# Designing an antibody against a TusA-related sulfurtransferase

An aspartate sits on a helix of this bacterial TusA-related sulfurtransferase, where arginine and tyrosine side chains from a designed antibody Fv converge on it. All structures and binding changes described here are predicted by computation, not measured.

Target: MATKVLDITKEHCPMTFVKTKIELSKLQPGDTLEVLLTEGEPLDNVPRNAKEQGYNVLAVEHVDGPIYKVSLAVEAK

Starting antibody: VH: QVQLQESGPGLVKPSQTLSLTCSFSGFSPSNKVTRDGWIRQPSGKGLEWLAHIYGGGSTSYNPSLKSRLTISKDTSKNQVSLKITSVTAADTAVYFCARVEYGIPLELSWGQGTLVTVSS VL: DIQMTQSTSSLSASVGDRVTITCRASQSISSSLNWYQQKPGKAVKLLIYWADRLQSGVPSRFSGSGSGTDYTLTISSLQQEDFATYFCQQSNSYPYTFGQGTKLEIK

The predicted pose of the binder on its target:
Amino acid sequence: MATKVLDITKEHCPMTFVKTKIELSKLQPGDTLEVLLTEGEPLDNVPRNAKEQGYNVLAVEHVDGPIYKVSLAVEAK
Amino acid sequence: QVQLQESGPGLVKPSQTLSLTCSFSGFSPSNKVTRDGWIRQPSGKGLEWLAHIYGGGSTSYNPSLKSRLTISKDTSKNQVSLKITSVTAADTAVYFCARVEYGIPLELSWGQGTLVTVSS
Amino acid sequence: DIQMTQSTSSLSASVGDRVTITCRASQSISSSLNWYQQKPGKAVKLLIYWADRLQSGVPSRFSGSGSGTDYTLTISSLQQEDFATYFCQQSNSYPYTFGQGTKLEIK
């Protein structure tokens, strides 16, 4: 079980989810991807798009200022 | 469970500014991520989204009304406010506030609404 | 703006019936769809978010489905308290927009 971190706080749609999808595709079952993103469209779109692609949204947490953390995983068998 | 209460003037004359306040009370976890917004419903008509504000202060507005709208947040009073300038009869509606609490699962709560009538 | 269309404005059914309410978006909304219940004198209640996720405290007889432009709210066994107006709403693109509502009347 590994935790990987992706920082997209400098990105704009559509690159926010494009980069997230690339990193999600590298996960093994039991791995977690922690995505750092900003409030606004990334905070709304990244968790929804991850769910739509069949990934599990584990948590949404505030980090600091406009920065949030969304934890994603491959659904366990 | 969070409770939302809208407060507004009831009656506003054309060309004036409409000011609305949403007060939040009840259980709210200390690190909850939120987005607060305003929706209105003219009598016998559909719902229209107006604006929302995130916990960090970022805002979004309905483009058809953007030049007349201002959403703001007062964290010390636990309130979110909306102003609509230069009102006309078309602004007569029931106004609702709503809060999204991001989490697993996502929680969304509405207030009961407050009627604002624009009449000369 | 994304137009949301609920083709049925009013629908009558009996307690125990299976009821289906449909919502169509003018373009794909990638499952960014909520369903709301509105009753006179009460706060609007979220039933379903992200097209098929049940909000906490909502009875399991409610379910959502669909993708792209076509979405459905289903009540599997209608109860007396389900008399209400139901709205869909997209949150894919600003401005967020609502369907005009479907009033469910219980015979």

Numbering is sequential along each chain, without an antibody scheme. Antibody residues are marked heavy or light; all others are the target's.

That aspartate, Asp44, forms a salt bridge with heavy Arg35 and hydrogen bonds with heavy Tyr54 and heavy Tyr102. Nearby, the CDR-H2 loop holds Glu39, while the light chain meets Arg48, Lys51 and Glu52. Each variant is built from and compared with the incumbent, the best design so far.

1. Would you expect heavy Ile104 to Pro to loosen the antibody's hold? Prediction: yes, greatly. The isoleucine in CDR-H3 rests against Val57, and with proline no reliable binding arrangement emerges. Proline restricts the backbone, which may not suit the loop in its present sequence.

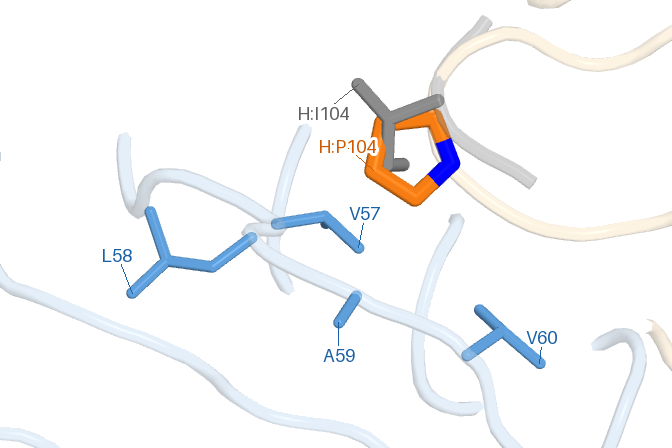
Heavy Ile104 to Pro, overlaid on the earlier pose, with the old side chain gray, the new one orange and target Val57 through Val60 blue. Dashes in these pictures mark polar contacts in a single prediction; the description keeps to bonds found in a majority of the models.

2. True or false: does heavy Tyr54 to Phe bind less tightly than the incumbent? Prediction: true, far less tightly. This CDR-H2 tyrosine hydrogen bonds to Asp44 and the Gly40 backbone. Phenylalanine keeps the ring but finds no convincing fit, suggesting that the hydroxyl matters.

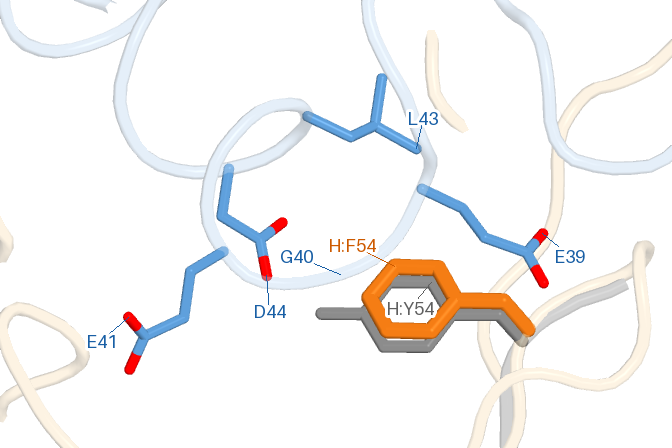
Heavy Tyr54 to Phe beside target Glu39, Gly40 and Asp44.

3. Would light Ser32 to Gly hurt the grip? Prediction: no, it improves it, and this variant becomes the incumbent. The CDR-L1 serine hydrogen bonds to Arg48, which glycine only grazes. However, light Asn92 gains a hydrogen bond to Arg48, and light Tyr94 settles against Glu41. Removing the side chain may make room for CDR-L3 to engage.

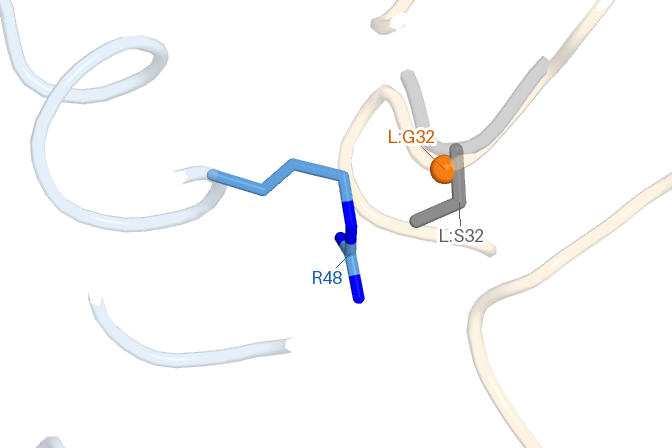
Light Ser32 to Gly beside target Arg48.

4. How is binding affected by combining heavy Ser58 to Lys, heavy Ile104 to Tyr, light Ser30 to Asn and light Ser31 to Tyr? Prediction: negatively. Heavy Lys58 adds contact with Gly40, heavy Tyr104 reaches Val60, and light Asn30 hydrogen bonds to Asn49. But light Tyr31 loses serine's hydrogen bond to Glu52, and light Trp50 its backbone bond to Lys51. This variant alone cannot single out a cause.

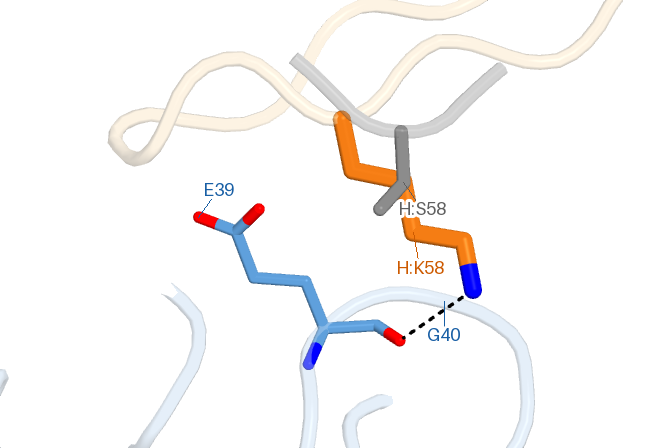
Heavy Ser58 to Lys beside target Glu39 and Gly40.

5. Is affinity likely to rise or fall with heavy Thr59 to Lys, heavy Ile104 to Leu, light Ser31 to Asp and light Tyr96 to Phe? Prediction: it falls sharply. No dependable complex forms. Aspartate could repel Glu52, the partner of light Ser31, but the mutations' effects are entangled.

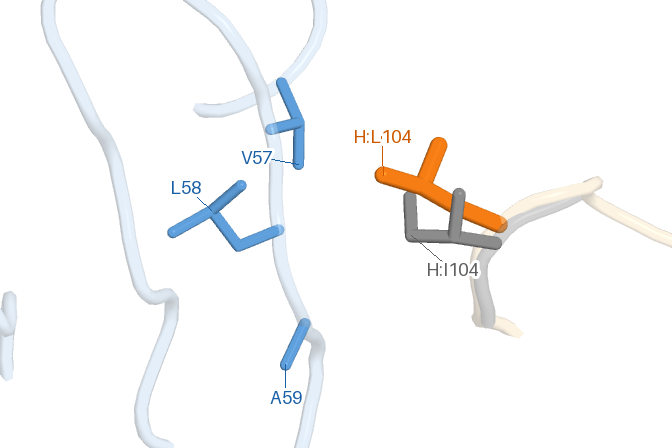
Heavy Ile104 to Leu, overlaid on the earlier pose, near target Val57, Leu58 and Ala59.

6. What would you expect from light Tyr96 to Phe alone? Prediction: much weaker binding. The CDR-L3 tyrosine only brushes Asp44; with phenylalanine, that contact fades and the antibody shifts position. So faint a contact hardly explains the loss, though the hydroxyl may help orient the antibody. This mutation could suffice to account for the previous result.

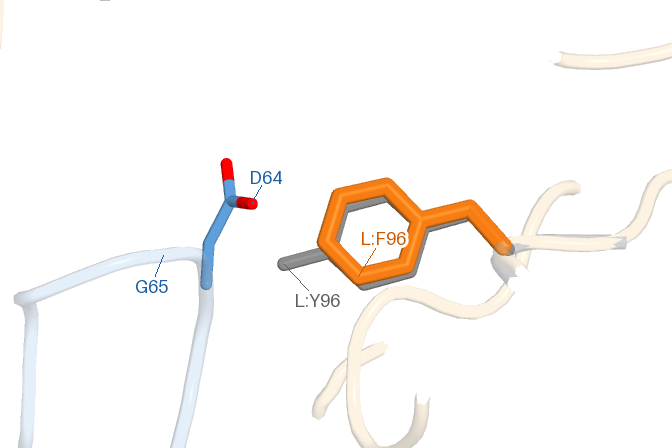
Light Tyr96 to Phe, with the old antibody overlaid on the new pose, near target Asp64 and Gly65.

7. Would you expect light Ser91 to Asp to loosen the hold? Prediction: no, it is about unchanged, and the incumbent stays. Either residue only skims Asn45 and Arg48. A negative charge near an arginine does not guarantee a salt bridge.

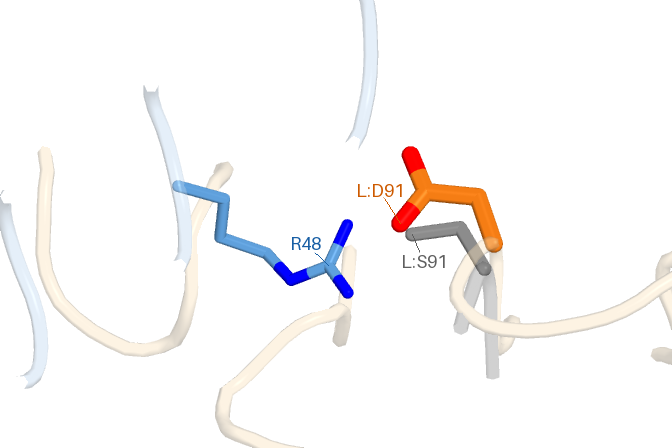
Light Ser91 to Asp beside target Arg48.

8. True or false: does heavy Arg35 to Asn weaken binding? Prediction: true, severely. The CDR-H1 arginine pairs with Asp44, and without it the antibody cannot be placed with confidence. Asparagine, shorter and neutral, probably lacks the reach and charge to substitute.

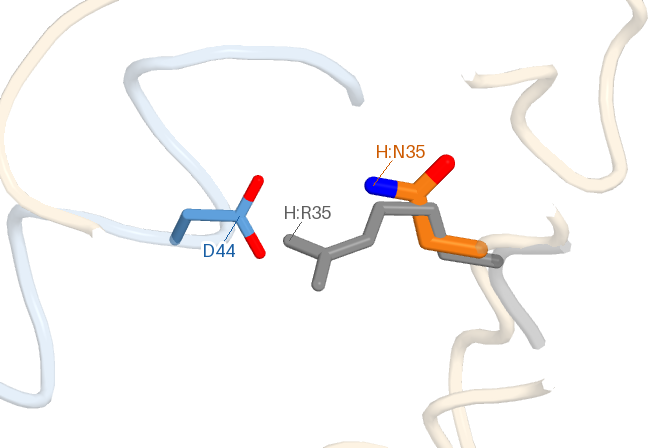
Heavy Arg35 to Asn, overlaid on the earlier pose, near target Asp44.

9. Would light Tyr94 to His hurt the grip? Prediction: no, it should hold steady, and the incumbent stays. Tyrosine lies against Glu41, while the smaller histidine scarcely reaches it, so this packing seems to contribute little.

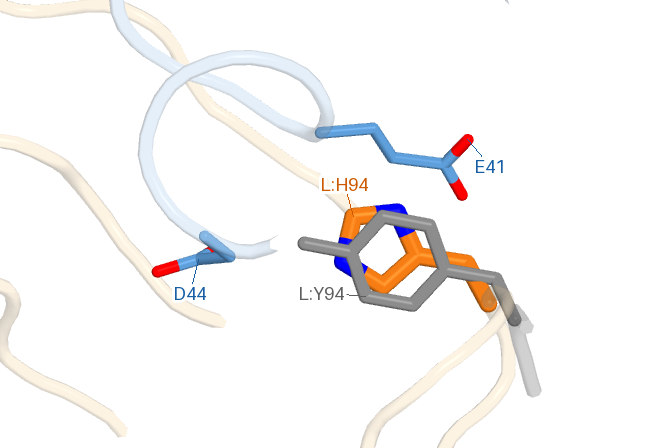
Light Tyr94 to His beside target Glu41 and Asp44.

10. How is binding affected by heavy Tyr54 to Leu? Prediction: very negatively. Leucine still touches Glu39 but gives up the packing against Gly40 and Leu43 and the hydrogen bond to Asp44. Together with the phenylalanine result, this suggests that hydrophobic bulk cannot replace a ring presenting a hydroxyl.

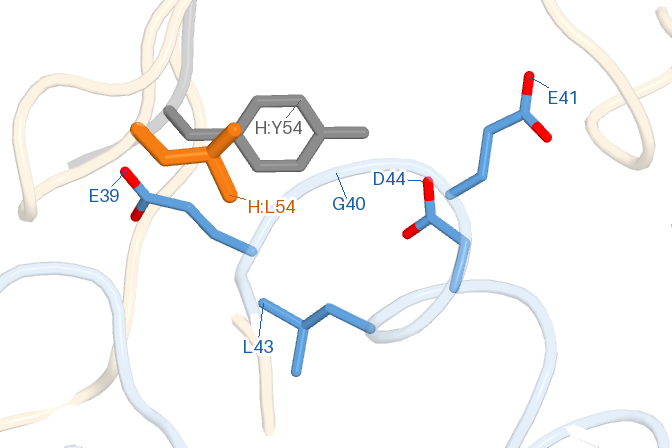
Heavy Tyr54 to Leu beside target Glu39, Gly40, Leu43 and Asp44.

11. Is light Gly32 to Glu likely to gain or lose affinity? Prediction: likely to lose a great deal. Glycine lightly touches Arg48, and glutamate, despite its complementary charge, yields no credible complex. With glycine ahead of serine and glutamate far behind, space appears to matter more than charge here.

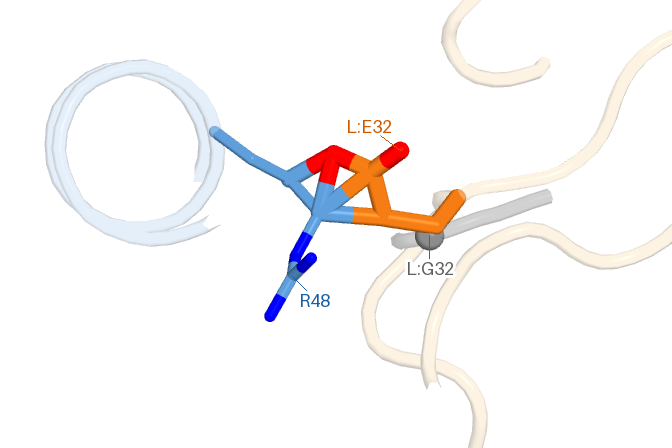
Light Gly32 to Glu beside target Arg48.

12. What would you expect from light Ser31 to Tyr alone? Prediction: weaker binding. Tyrosine still leans on Glu52 but loses the hydrogen bond, and the light Trp50 backbone bond to Lys51 also disappears, as in variant 4. Serine's short side chain probably places its hydroxyl better.

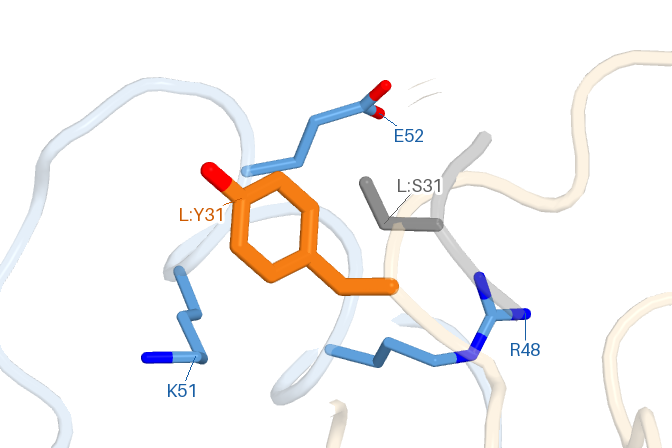
Light Ser31 to Tyr beside target Arg48, Lys51 and Glu52.

13. Would you expect heavy Glu107 to Ser to loosen the hold? Prediction: no, it stays much the same, and the mutation is not kept. Neither residue makes lasting target contact, so this CDR-H3 charge seems dispensable.

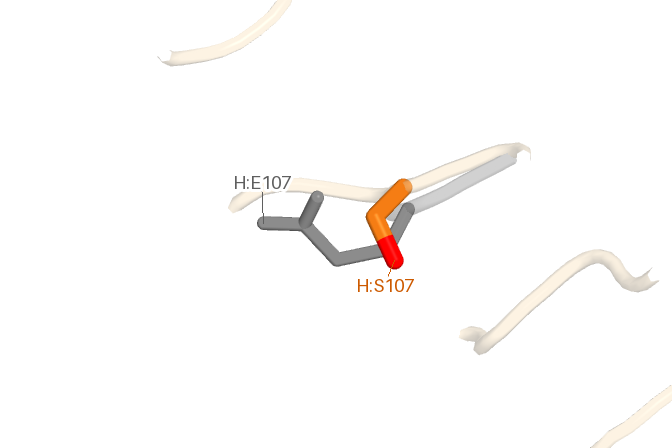
Heavy Glu107 to Ser, with no target residue close enough to draw.

14. True or false: does light Ser30 to Asn alone bind less tightly? Prediction: false; binding is roughly equal, and the incumbent stays. Both residues hydrogen bond to Arg48 through their own backbone, which likely explains the tolerance.

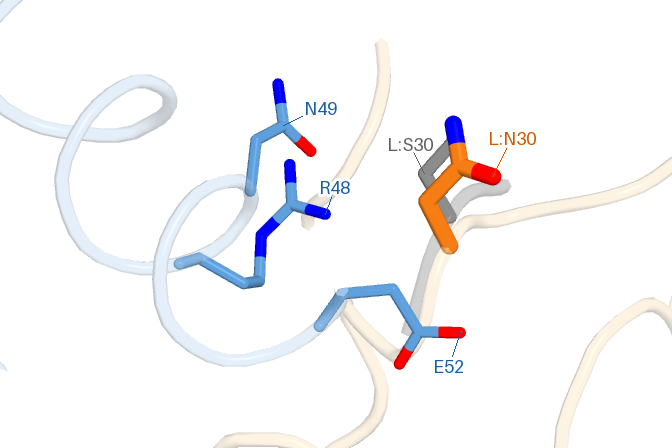
Light Ser30 to Asn beside target Arg48, Asn49 and Glu52.

15. Would heavy Ser60 to Tyr hurt the grip? Prediction: no, it strengthens it, and the mutation is carried forward. The CDR-H2 serine has no consistent target contact, whereas tyrosine reaches Gly40. Glycine leaves its backbone exposed, plausibly offering a good surface for a flat ring.

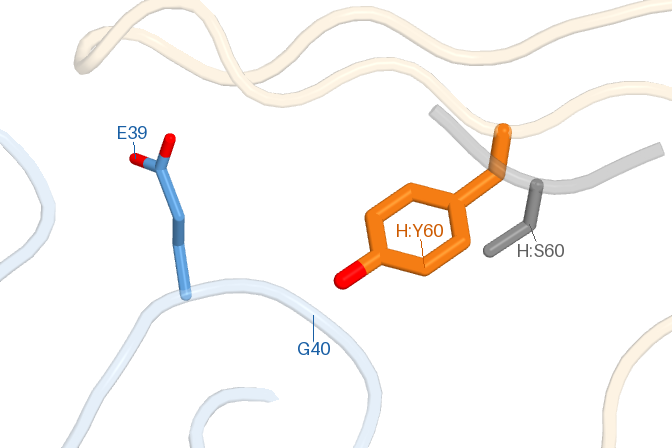
Heavy Ser60 to Tyr beside target Glu39 and Gly40.

16. How is binding affected by heavy Tyr102 to Phe? Prediction: hardly at all, so tyrosine stays. The ring still nestles against Leu43, Asp44 and Val60. Its hydrogen bond to Asp44 goes, while heavy Tyr54 gains one to the Gly40 backbone. Packing appears to be this position's main job, though the new bond may compensate.

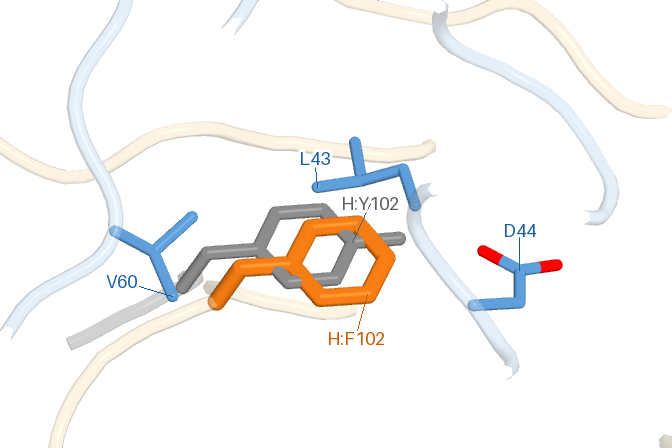
Heavy Tyr102 to Phe beside target Leu43, Asp44 and Val60.

17. Is affinity likely to rise or fall with heavy Gly56 to Asn, heavy Ile104 to Leu, light Ser31 to Tyr and light Asn92 to Tyr? Prediction: it falls steeply. Heavy Asn56 adds packing against Glu39, and heavy Leu104 trades Leu58 for Val60. The mutated light positions lose hydrogen bonds to Glu52, Asn45 and Arg48. The antibody also shifts, and heavy Gly57 and heavy Ser58 lose their backbone bonds to Glu39. The damage spans both chains and cannot be pinned on one mutation.

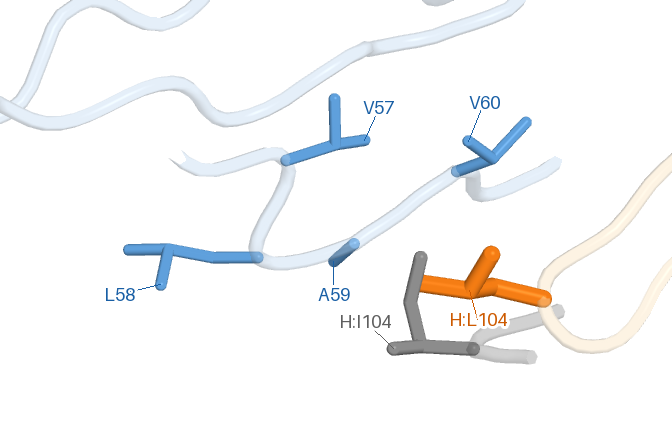
Heavy Ile104 to Leu beside target Val57 through Val60.

18. What would you expect from heavy Val100 to Leu, heavy Ile104 to Pro, heavy Pro105 to Arg and heavy Leu108 to Gly together? Prediction: stronger binding, making this the incumbent. Heavy Leu100 just reaches Asp44, heavy Pro104 keeps Leu58 but releases Val57, and heavy Val33 gains contact with Val60. Heavy positions 105 and 108 still lack stable target contacts. The proline that was costly in variant 1 may suit a remodelled loop without a neighbouring proline, but credit belongs to the set.

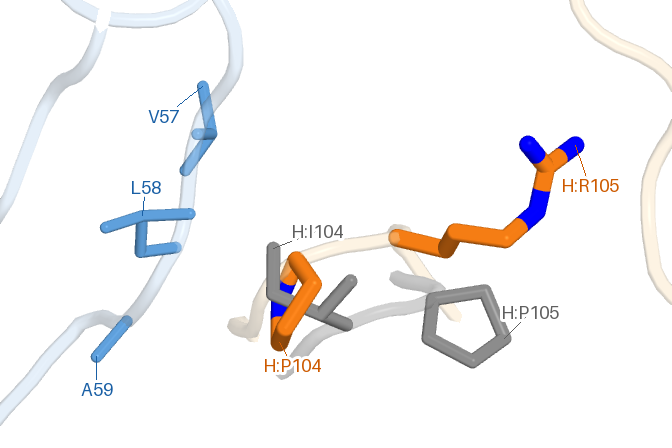
Heavy Ile104 to Pro and heavy Pro105 to Arg near target Val57, Leu58 and Ala59.

The best design combines light Ser32 to Gly, heavy Ser60 to Tyr and the four CDR-H3 mutations of variant 18. It is predicted to bind far better than the starting antibody, with a confidently modelled interface.

Final antibody: VH: QVQLQESGPGLVKPSQTLSLTCSFSGFSPSNKVTRDGWIRQPSGKGLEWLAHIYGGGSTYYNPSLKSRLTISKDTSKNQVSLKITSVTAADTAVYFCARLEYGPRLEGSWGQGTLVTVSS VL: DIQMTQSTSSLSASVGDRVTITCRASQSISSGLNWYQQKPGKAVKLLIYWADRLQSGVPSRFSGSGSGTDYTLTISSLQQEDFATYFCQQSNSYPYTFGQGTKLEIK

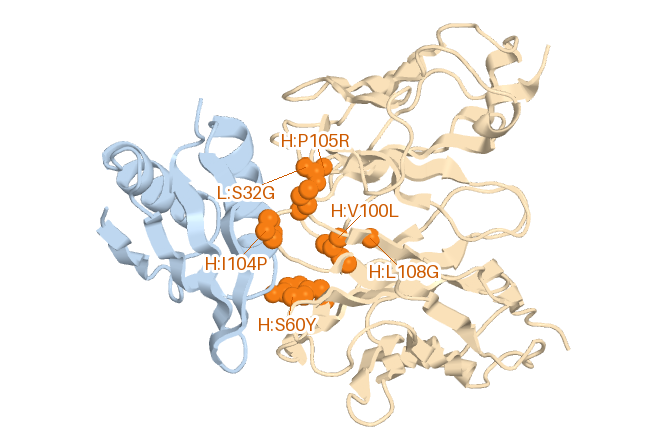
The final complex, with the target pale blue, the antibody pale orange and side chains that differ from the start as orange spheres.

What does this target want? Around Asp44, the predictions favor a long, positive arginine at heavy 35 and tyrosines with their hydroxyls intact at heavy 54 and light 96, each bonded to that aspartate in the final model. At heavy 102, an aromatic ring appears sufficient. Along the Glu39 and Gly40 loop, they favor preserving the backbone hydrogen bonds from heavy 56 through 58 and adding a tyrosine at heavy 60.

Near Arg48 and Glu52, small residues fare best: glycine at light 32, which seems to let light Asn92 engage, and serine at light 31. The predictions argue against adding bulk at light 31 or 32, removing the salt bridge to Asp44, or assuming that an acid near Arg48 will help. Against the strand around Leu58, they favor proline at heavy 104 only in the company of other mutations, so CDR-H3 is best judged as a whole.